A minibinder against an acyl-CoA thioesterase

A glutamate, the only acidic residue of the site, lies on a strand of our target, an acyl-CoA thioesterase from the PVC group of bacteria. It shares that strand with an arginine, a pair of histidines and a tyrosine, and a helix runs nearby.

The target's sequence was: MTTPPAAIYVHRFAFPPTAEDENHHVNNVEYVRKLQEAAIAHTRHNGWSPEELHQHGWTWVVRSHHIEYLQPCRANQDIALLTWVANFKKIRSLRKYQFIRLADRAILANAQTDWIFLDAHRNRPIRIPPQVLAAYVIVTDAHAAHYATQICDT

The starting design, a minibinder of 66 residues, was: MKKKIYKVTKELYEYKGYLVADVSAYTKDGERKRAQVLVYMLDDREEALKEVEEFVEEFLEEVNKE

Predicted structure:
């Protein structure tokens, strides 16, 4: 069965109770973990899993994560984590994310990751190959915001 | 409605090769706005610190616009 590439990927989950800190709020490190999970799921969906990249001698590494926390979150709340690629610049990709609690449509957090594409054997940056670039459609913040309203309405 | 920050806390530390800043801005209406930045240092901690400081400034400016 052929699955078309996704411009915006939706990663649905709930944090487990073990993710909560002593104040009964989800720990910040758990958000960072979910960013990586969503990014990997998106790349896998679009045909460039970590395993497929490694077969070509390629890998992505994180340069930075930026997260803005807007509202607290508890374990077991149903969350849609939206993610998309905002741009590609030679060796870099800017990936953006939005955490949305489904029950009340609250935006819990906004994030972004700056990824660097590497030659995995030499461990040094290289230009993103055209076939990797071709797997994605660049998404604007406005498009992502519109898409988010549709997800929450279902 | 214009918010004004009356207190900022910033924790700066290193974690698994990243320079990390956890930032809280406290506004006069009683809210706490939080952000985190992690920048991989590679061989240049000074450049990573610059990126962290730029993010913190941008975050605080955004909070004051709200």
């Amino acid at each position: 069965m052929t699955t078309p590439p996704a411009a915006i990927y939706v990663h649905r989950f709930a944090f487990p109770p073990t993710a909560e800190d002593e104040n009964h709020h989800v720990n910040n490190v758990e958000y960072v973990r979910k960013l990586q999970e969503a990014a990997i799921a998106h790349t896998r969906h679009n045909g460039w899993s970590p395993e497929e990249l490694h077969q070509h001698g390629w890998t992505w590494v994180v340069r930075s994560h930026h997260i803005e926390y807007l509202q607290p979150c508890r374990a077991n709340q149903d969350i849609a984590l939206l993610t998309w690629v905002a741009n590609f610049k030679k060796i870099r990709s800017l990936r953006k994310y939005q955490f949305i609690r489904l029950a009340d449509r609250a935006i819990l957090a906004n994030a972004q990751t700056d990824w660097i594409f590497l030659d995995a054997h030499r461990n040094r940056p290289i230009r993103i190959p055209p076939q990797v670039l071709a797997a994605y459609v660049i998404v604007t913040d406005a498009h992502a915001a519109h898409y988010a309203t549709q997800i929450c309405d279902t | 409605m214009k918010k004004k920050i009356y207190k900022v806390t910033k924790e700066l530390y290193e974690y698994k090769g990243y320079l990390v800043a956890d930032v809280s801005a406290y506004t006069k209406d009683g809210e706490r706005k939080r952000a985190q930045v992690l920048v991989y240092m590679l061989d240049d901690r000074e450049e990573a610190l610059k990126e962290v400081e730029e993010f913190v400034e941008e975050f605080l400016e955004e909070v004051n616009k709200e």

Nothing here was measured in a laboratory: every structure and every outcome was computed.

In the starting model, the binder's third strand paired with the target's strand, with binder R34, Q36, L38 and Y40 making backbone hydrogen bonds to target Y69, I67, H65 and R63, respectively. The binder's helix added a salt bridge from E51 to target R63, and laid F55 on target H66 and F59 on target E68. Each variant was a mutation of the binder, made on the best design so far and compared with it.

We begin with A35S, on the binder's third strand, where the alanine only grazed target I67 and E68. A35S seemed to diminish predicted affinity, and the starting design stayed. The variant could not be placed on the target with confidence, so there were no contacts to explain the loss.

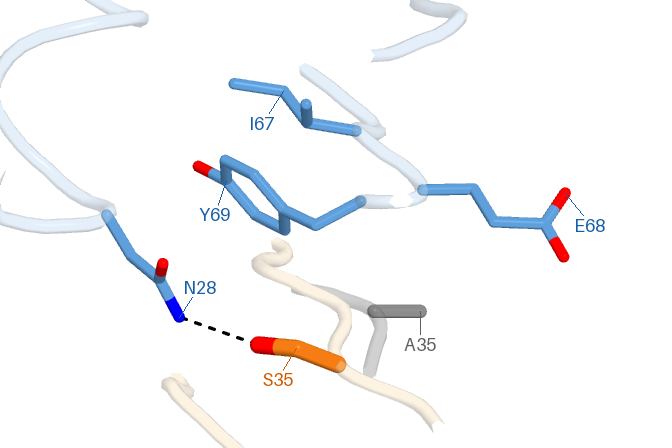
A35S with target N28, I67, E68 and Y69, showing the old side chain in gray, the new one in orange and the target's residues in blue. Each close-up shows one of several predicted models, with close polar atoms joined by dashes; the description keeps to bonds found in a majority of the models.

F59W enlarged the aromatic ring that rested on target E68 from the binder's helix. Under F59W, the modelled affinity moved upward, and this became the best design so far. The tryptophan itself only brushed E68 in this model, so the contacts did not account for the gain.

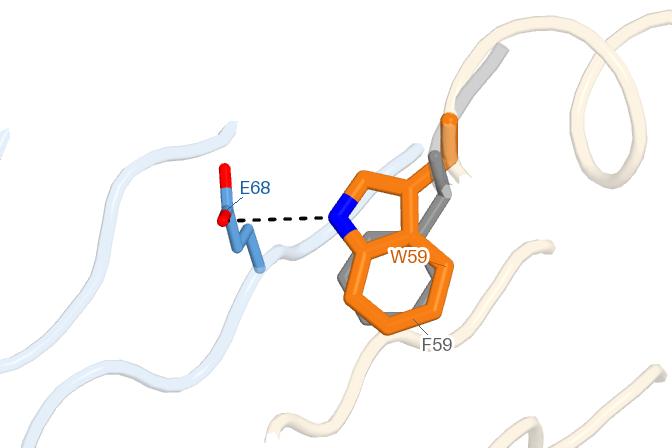
F59W, shown with target E68.

With W59 in place, R34P put a proline into the third strand. The arginine had hydrogen bonded to target N28, and had both leaned on target Y69 and paired with its backbone. A note on R34P: predicted binding went far down. The proline lay against target E68 and L70, and the binder shifted, so that its A35 took over the pairing with Y69 and its Q36 lost the backbone bond to target I67. Proline has no amide hydrogen to donate, which probably upset the strand pairing.

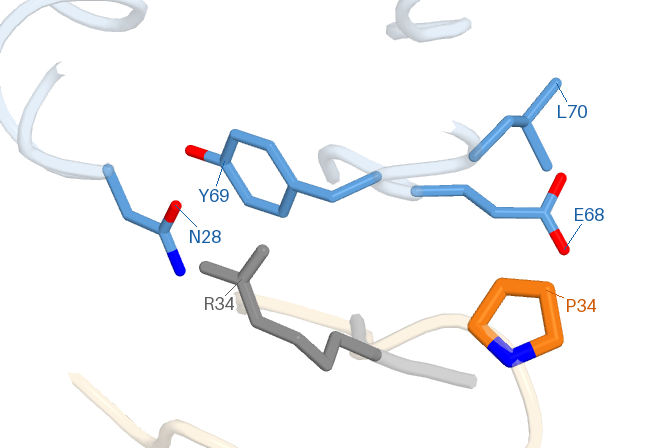
R34P among target N28, E68, Y69 and L70.

A35S came up again, now on the W59 design, where the alanine lightly touched target I67, E68 and Y69. The mutation seemed to lower the computed affinity. The pose shifted, with the serine pairing to the backbone of target Y69 while binder R34 gave up that bond and its bond to target N28. A polar side chain here may favor a poorer alignment of the strands.

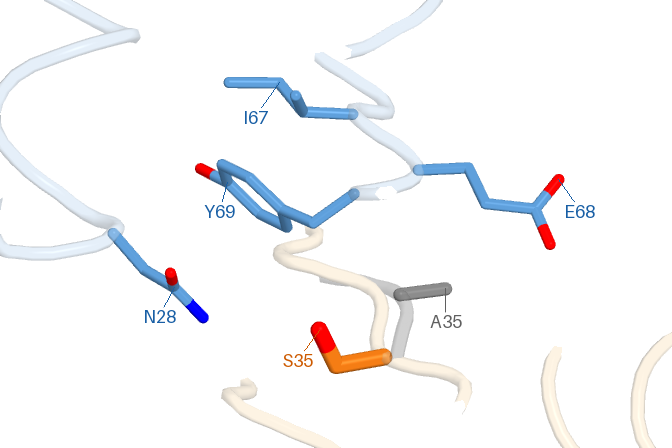
A35S beside target N28, I67, E68 and Y69.

L38A trimmed a third-strand leucine that sat against target V32 and H65 and paired with the H65 backbone. Under L38A, the predicted affinity moved sharply downward. The alanine kept the backbone bond and still touched H65, but no longer reached V32, and binder Y15 and Y18 lost their packing against target V29 and V62. The leucine's nonpolar bulk probably helped seat the binder against the target's helix.

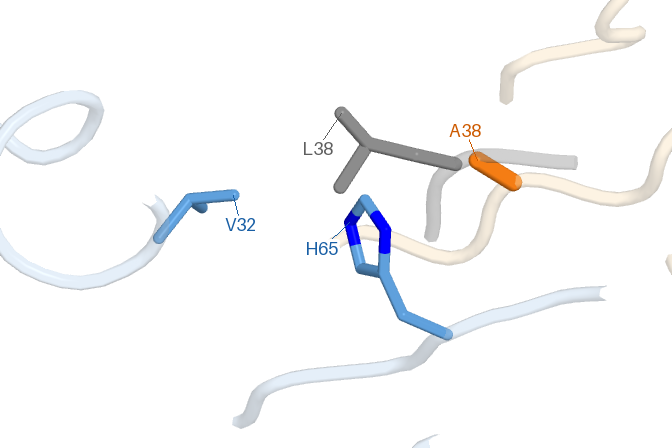
L38A with target V32 and H65.

R34Y placed an aromatic ring where the binder's arginine met target N28 and Y69. For R34Y, modelled binding went down. Yet the tyrosine kept the hydrogen bond to N28 and the pairing with Y69, and packed against both, while binder E51 gained a hydrogen bond to target S64. These contacts offered no clear reason for the decline.

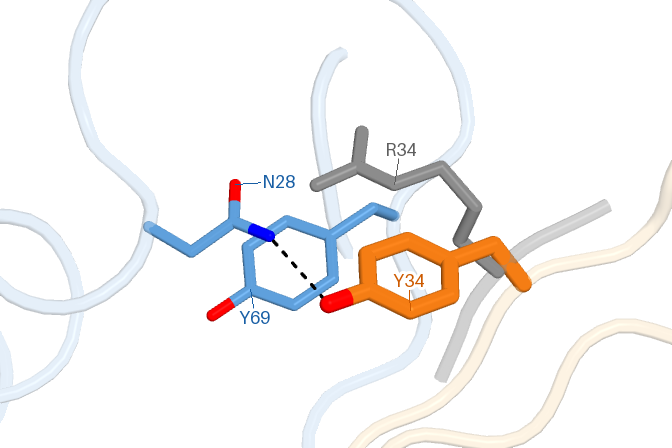
R34Y next to target N28 and Y69.

E47L removed a charge from the binder's helix, at a glutamate that scarcely met target R63. E47L seemed to leave predicted affinity about intact, and it was not kept. The leucine made equally faint contact with R63, suggesting that this position lay at the margin of the interface.

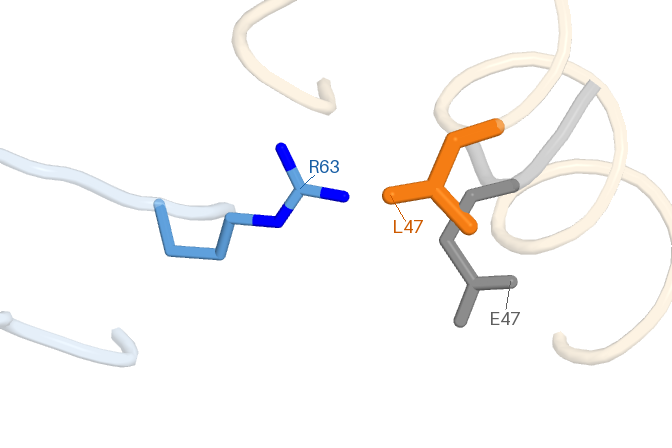
E47L, shown with target R63.

L38S put a small polar residue in place of the leucine lying on target V32 and H65. Under L38S, the expected affinity fell a long way. The serine held the backbone pairing and added a hydrogen bond to H65, but the contact with V32 was gone, as was the packing of binder Y15 and Y18 on target V29 and V62. A hydrogen bond was apparently a poor trade for buried nonpolar surface.

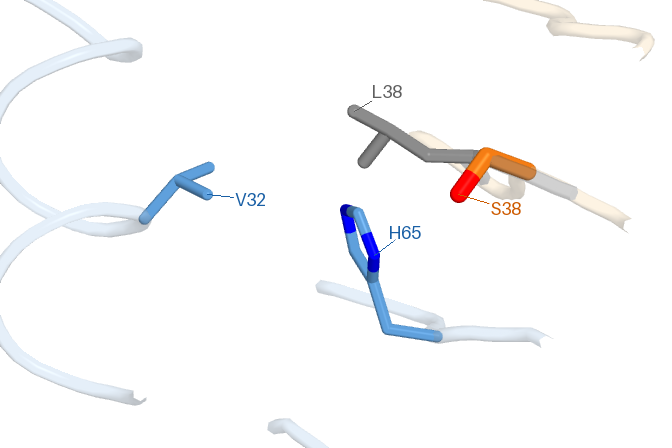
L38S beside target V32 and H65.

L38Q exchanged that same leucine, the partner of target V32 and H65, for a longer side chain ending in an amide. With L38Q, predicted binding dropped steeply. The glutamine retained only the backbone bond to H65, and binder Y15 again left target V29. Taken with alanine and serine, this suggested that the position needed nonpolar character as well as size.

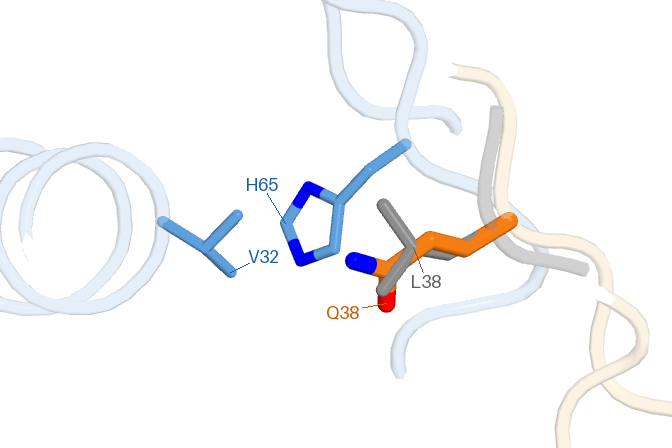
L38Q with target V32 and H65.

V39E brought a charge to the next position on the binder's strand, whose valine had rested on target S64 in the starting model. V39E seemed to diminish predicted affinity greatly. No reliable pose emerged, so we can only guess at the cause. Valine suits a strand well, and glutamate may have weakened the strand or placed a charge where water could not easily reach it.

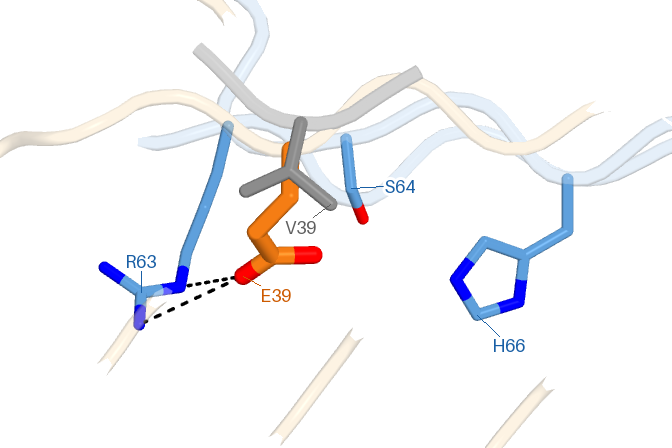
V39E with target R63, S64 and H66.

E62K reversed a charge on the binder's helix, at a glutamate with no lasting contact to the target. Under E62K, the computed affinity rose, and F59W/E62K became the best design so far. The lysine formed a salt bridge with target E68. The likely reason for the gain was that a side chain of the same charge as E68 had given way to one that attracted it.

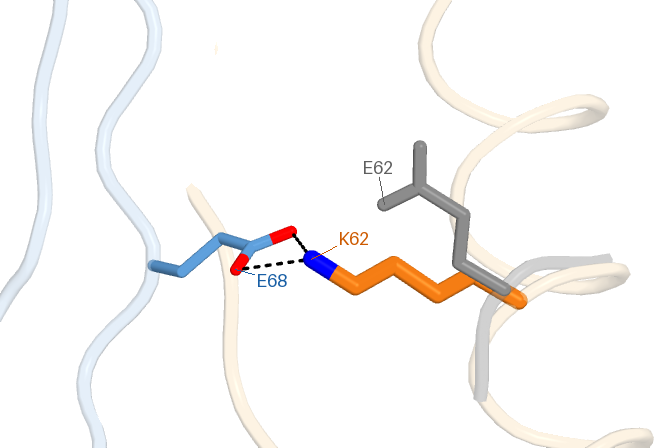
E62K, shown with target E68.

R34P was then made on this new background, again replacing the arginine that engaged target N28 and Y69. On R34P, the prediction was that binding went far down. The proline settled on target E68 and L70, the pose shifted, and binder A35 paired with Y69 while binder Q36 lost its bonds to target I67 and Y69. The added lysine evidently could not make up for disturbed strand pairing.

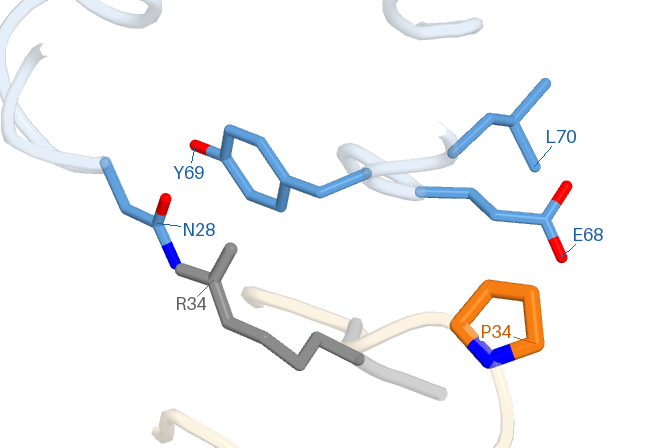
R34P beside target N28, E68, Y69 and L70.

A35E put an acid where the binder's alanine skimmed target I67, E68 and Y69. A35E seemed to cut the modelled affinity severely. The glutamate packed against target H66 and E68 and hydrogen bonded to H66 and the E68 backbone, but it also brought its negative charge close to that of E68. Repulsion, along with the cost of confining a polar group, may have outweighed the new contacts.

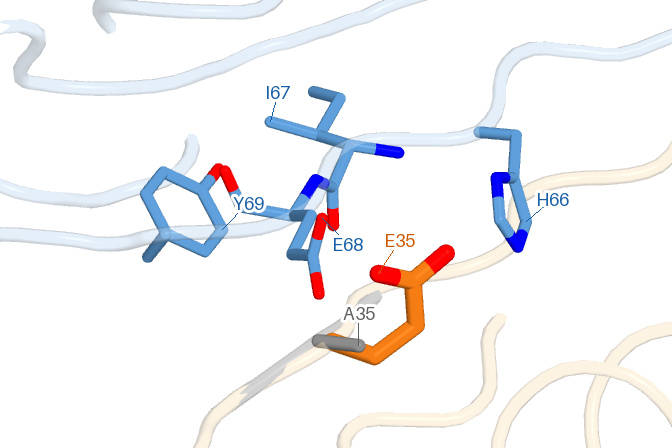
A35E among target H66, I67, E68 and Y69.

A35D substituted a shorter acid for the same alanine, with its light touch on target I67, E68 and Y69. Under A35D, the predicted affinity moved far downward. The aspartate lay against target H66 and hydrogen bonded to it, while binder K16 came near the similarly charged target R33. No close approach to the charge of E68 appeared, so that repulsion could not be the whole story. Serine, glutamate and aspartate together pointed to a preference for a small, nonpolar residue.

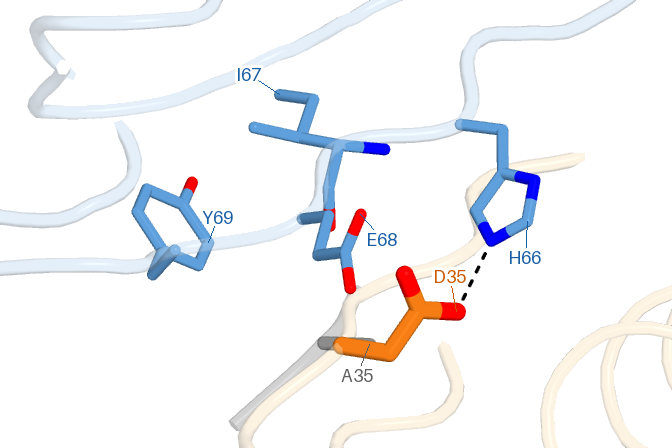
A35D among target H66, I67, E68 and Y69.

Y40N swapped a large ring for a small amide on the third strand, where the tyrosine lay against target R63 and bonded to it through the backbone. A note on Y40N: predicted binding went up, making Y40N/F59W/E62K the best design so far. The asparagine kept the backbone pairing and packing with R63 and added a hydrogen bond to the backbone of target V62. That bond plausibly secured this end of the paired strands.

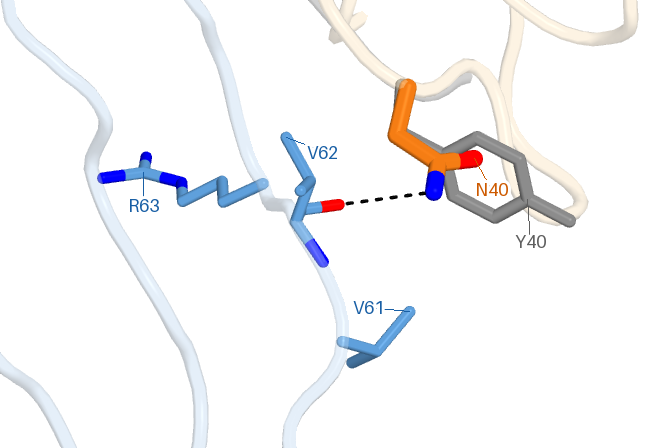
Y40N with target V61, V62 and R63.

F55I replaced the ring that the binder's helix laid on target H66 with a branched aliphatic side chain. F55I seemed to leave the computed affinity much as it was, and the phenylalanine stayed. The isoleucine still rested on H66, so an aromatic ring was apparently not essential. Elsewhere, binder N40 and E51 gained contacts with target R63, although E51 also came near the negative charge of target D114.

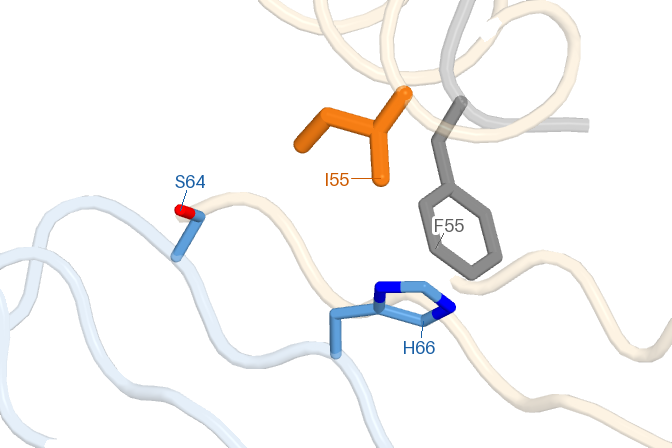
F55I beside target S64 and H66.

K16R exchanged one positive residue for another in a binder loop that had no consistent contact with the target. Under K16R, the predicted affinity hardly moved, and the mutation was not carried forward. The arginine found no regular partner either, as we might expect for a conservative change outside the interface.

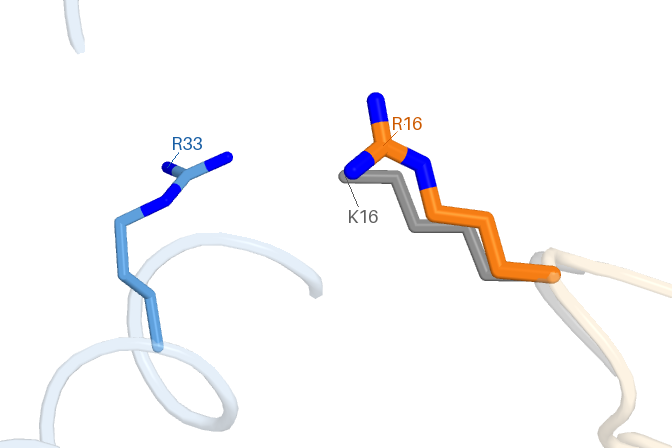
K16R, shown with target R33.

The best design overall was therefore Y40N/F59W/E62K, with a confidently modelled interface and predicted binding far better than at the start. In its model, binder W59 both packed against and hydrogen bonded to target E68, alongside the salt bridge from binder K62.

Its sequence was: MKKKIYKVTKELYEYKGYLVADVSAYTKDGERKRAQVLVNMLDDREEALKEVEEFVEEWLEKVNKE

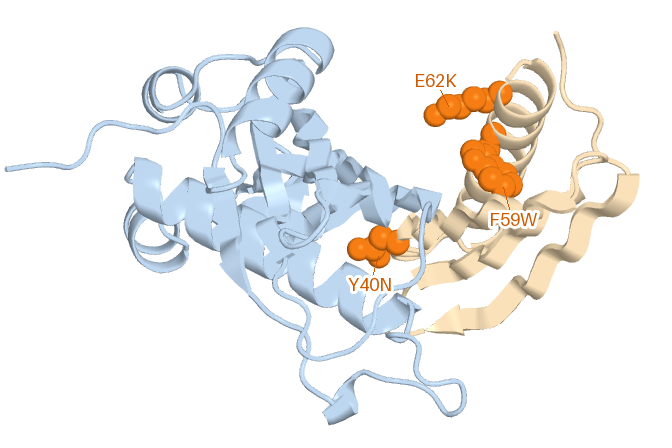
The whole final complex, with the target in pale blue, the binder in pale orange and the side chains that differ from the start as orange spheres.

So what does this target want from a binder? The predictions favored, above all, a strand paired with the target's own from R63 to Y69, held through the backbones of binder positions 34, 36, 38 and 40. Along the binder's strand, they preferred arginine to tyrosine or proline at 34, a small alanine at 35, a bulky nonpolar leucine at 38 reaching target V32 and H65, and valine over glutamate at 39. At 40 they favored asparagine, whose short amide could reach the backbone of target V62.

On the binder's helix, the predictions favored tryptophan at 59 and a positive charge at 62, both facing target E68, and accepted either phenylalanine or isoleucine at 55 against target H66. The substitutions at binder positions 16 and 47 made little difference. Binder Y15, Y18, Q36, V37 and E51 also contacted the target but were never mutated, so their preferences remained untested. What the predictions argued against was proline at binder position 34, a small or polar residue at 38, a polar or acidic one at 35, and an acid at 39, even when the new side chain gained a hydrogen bond of its own.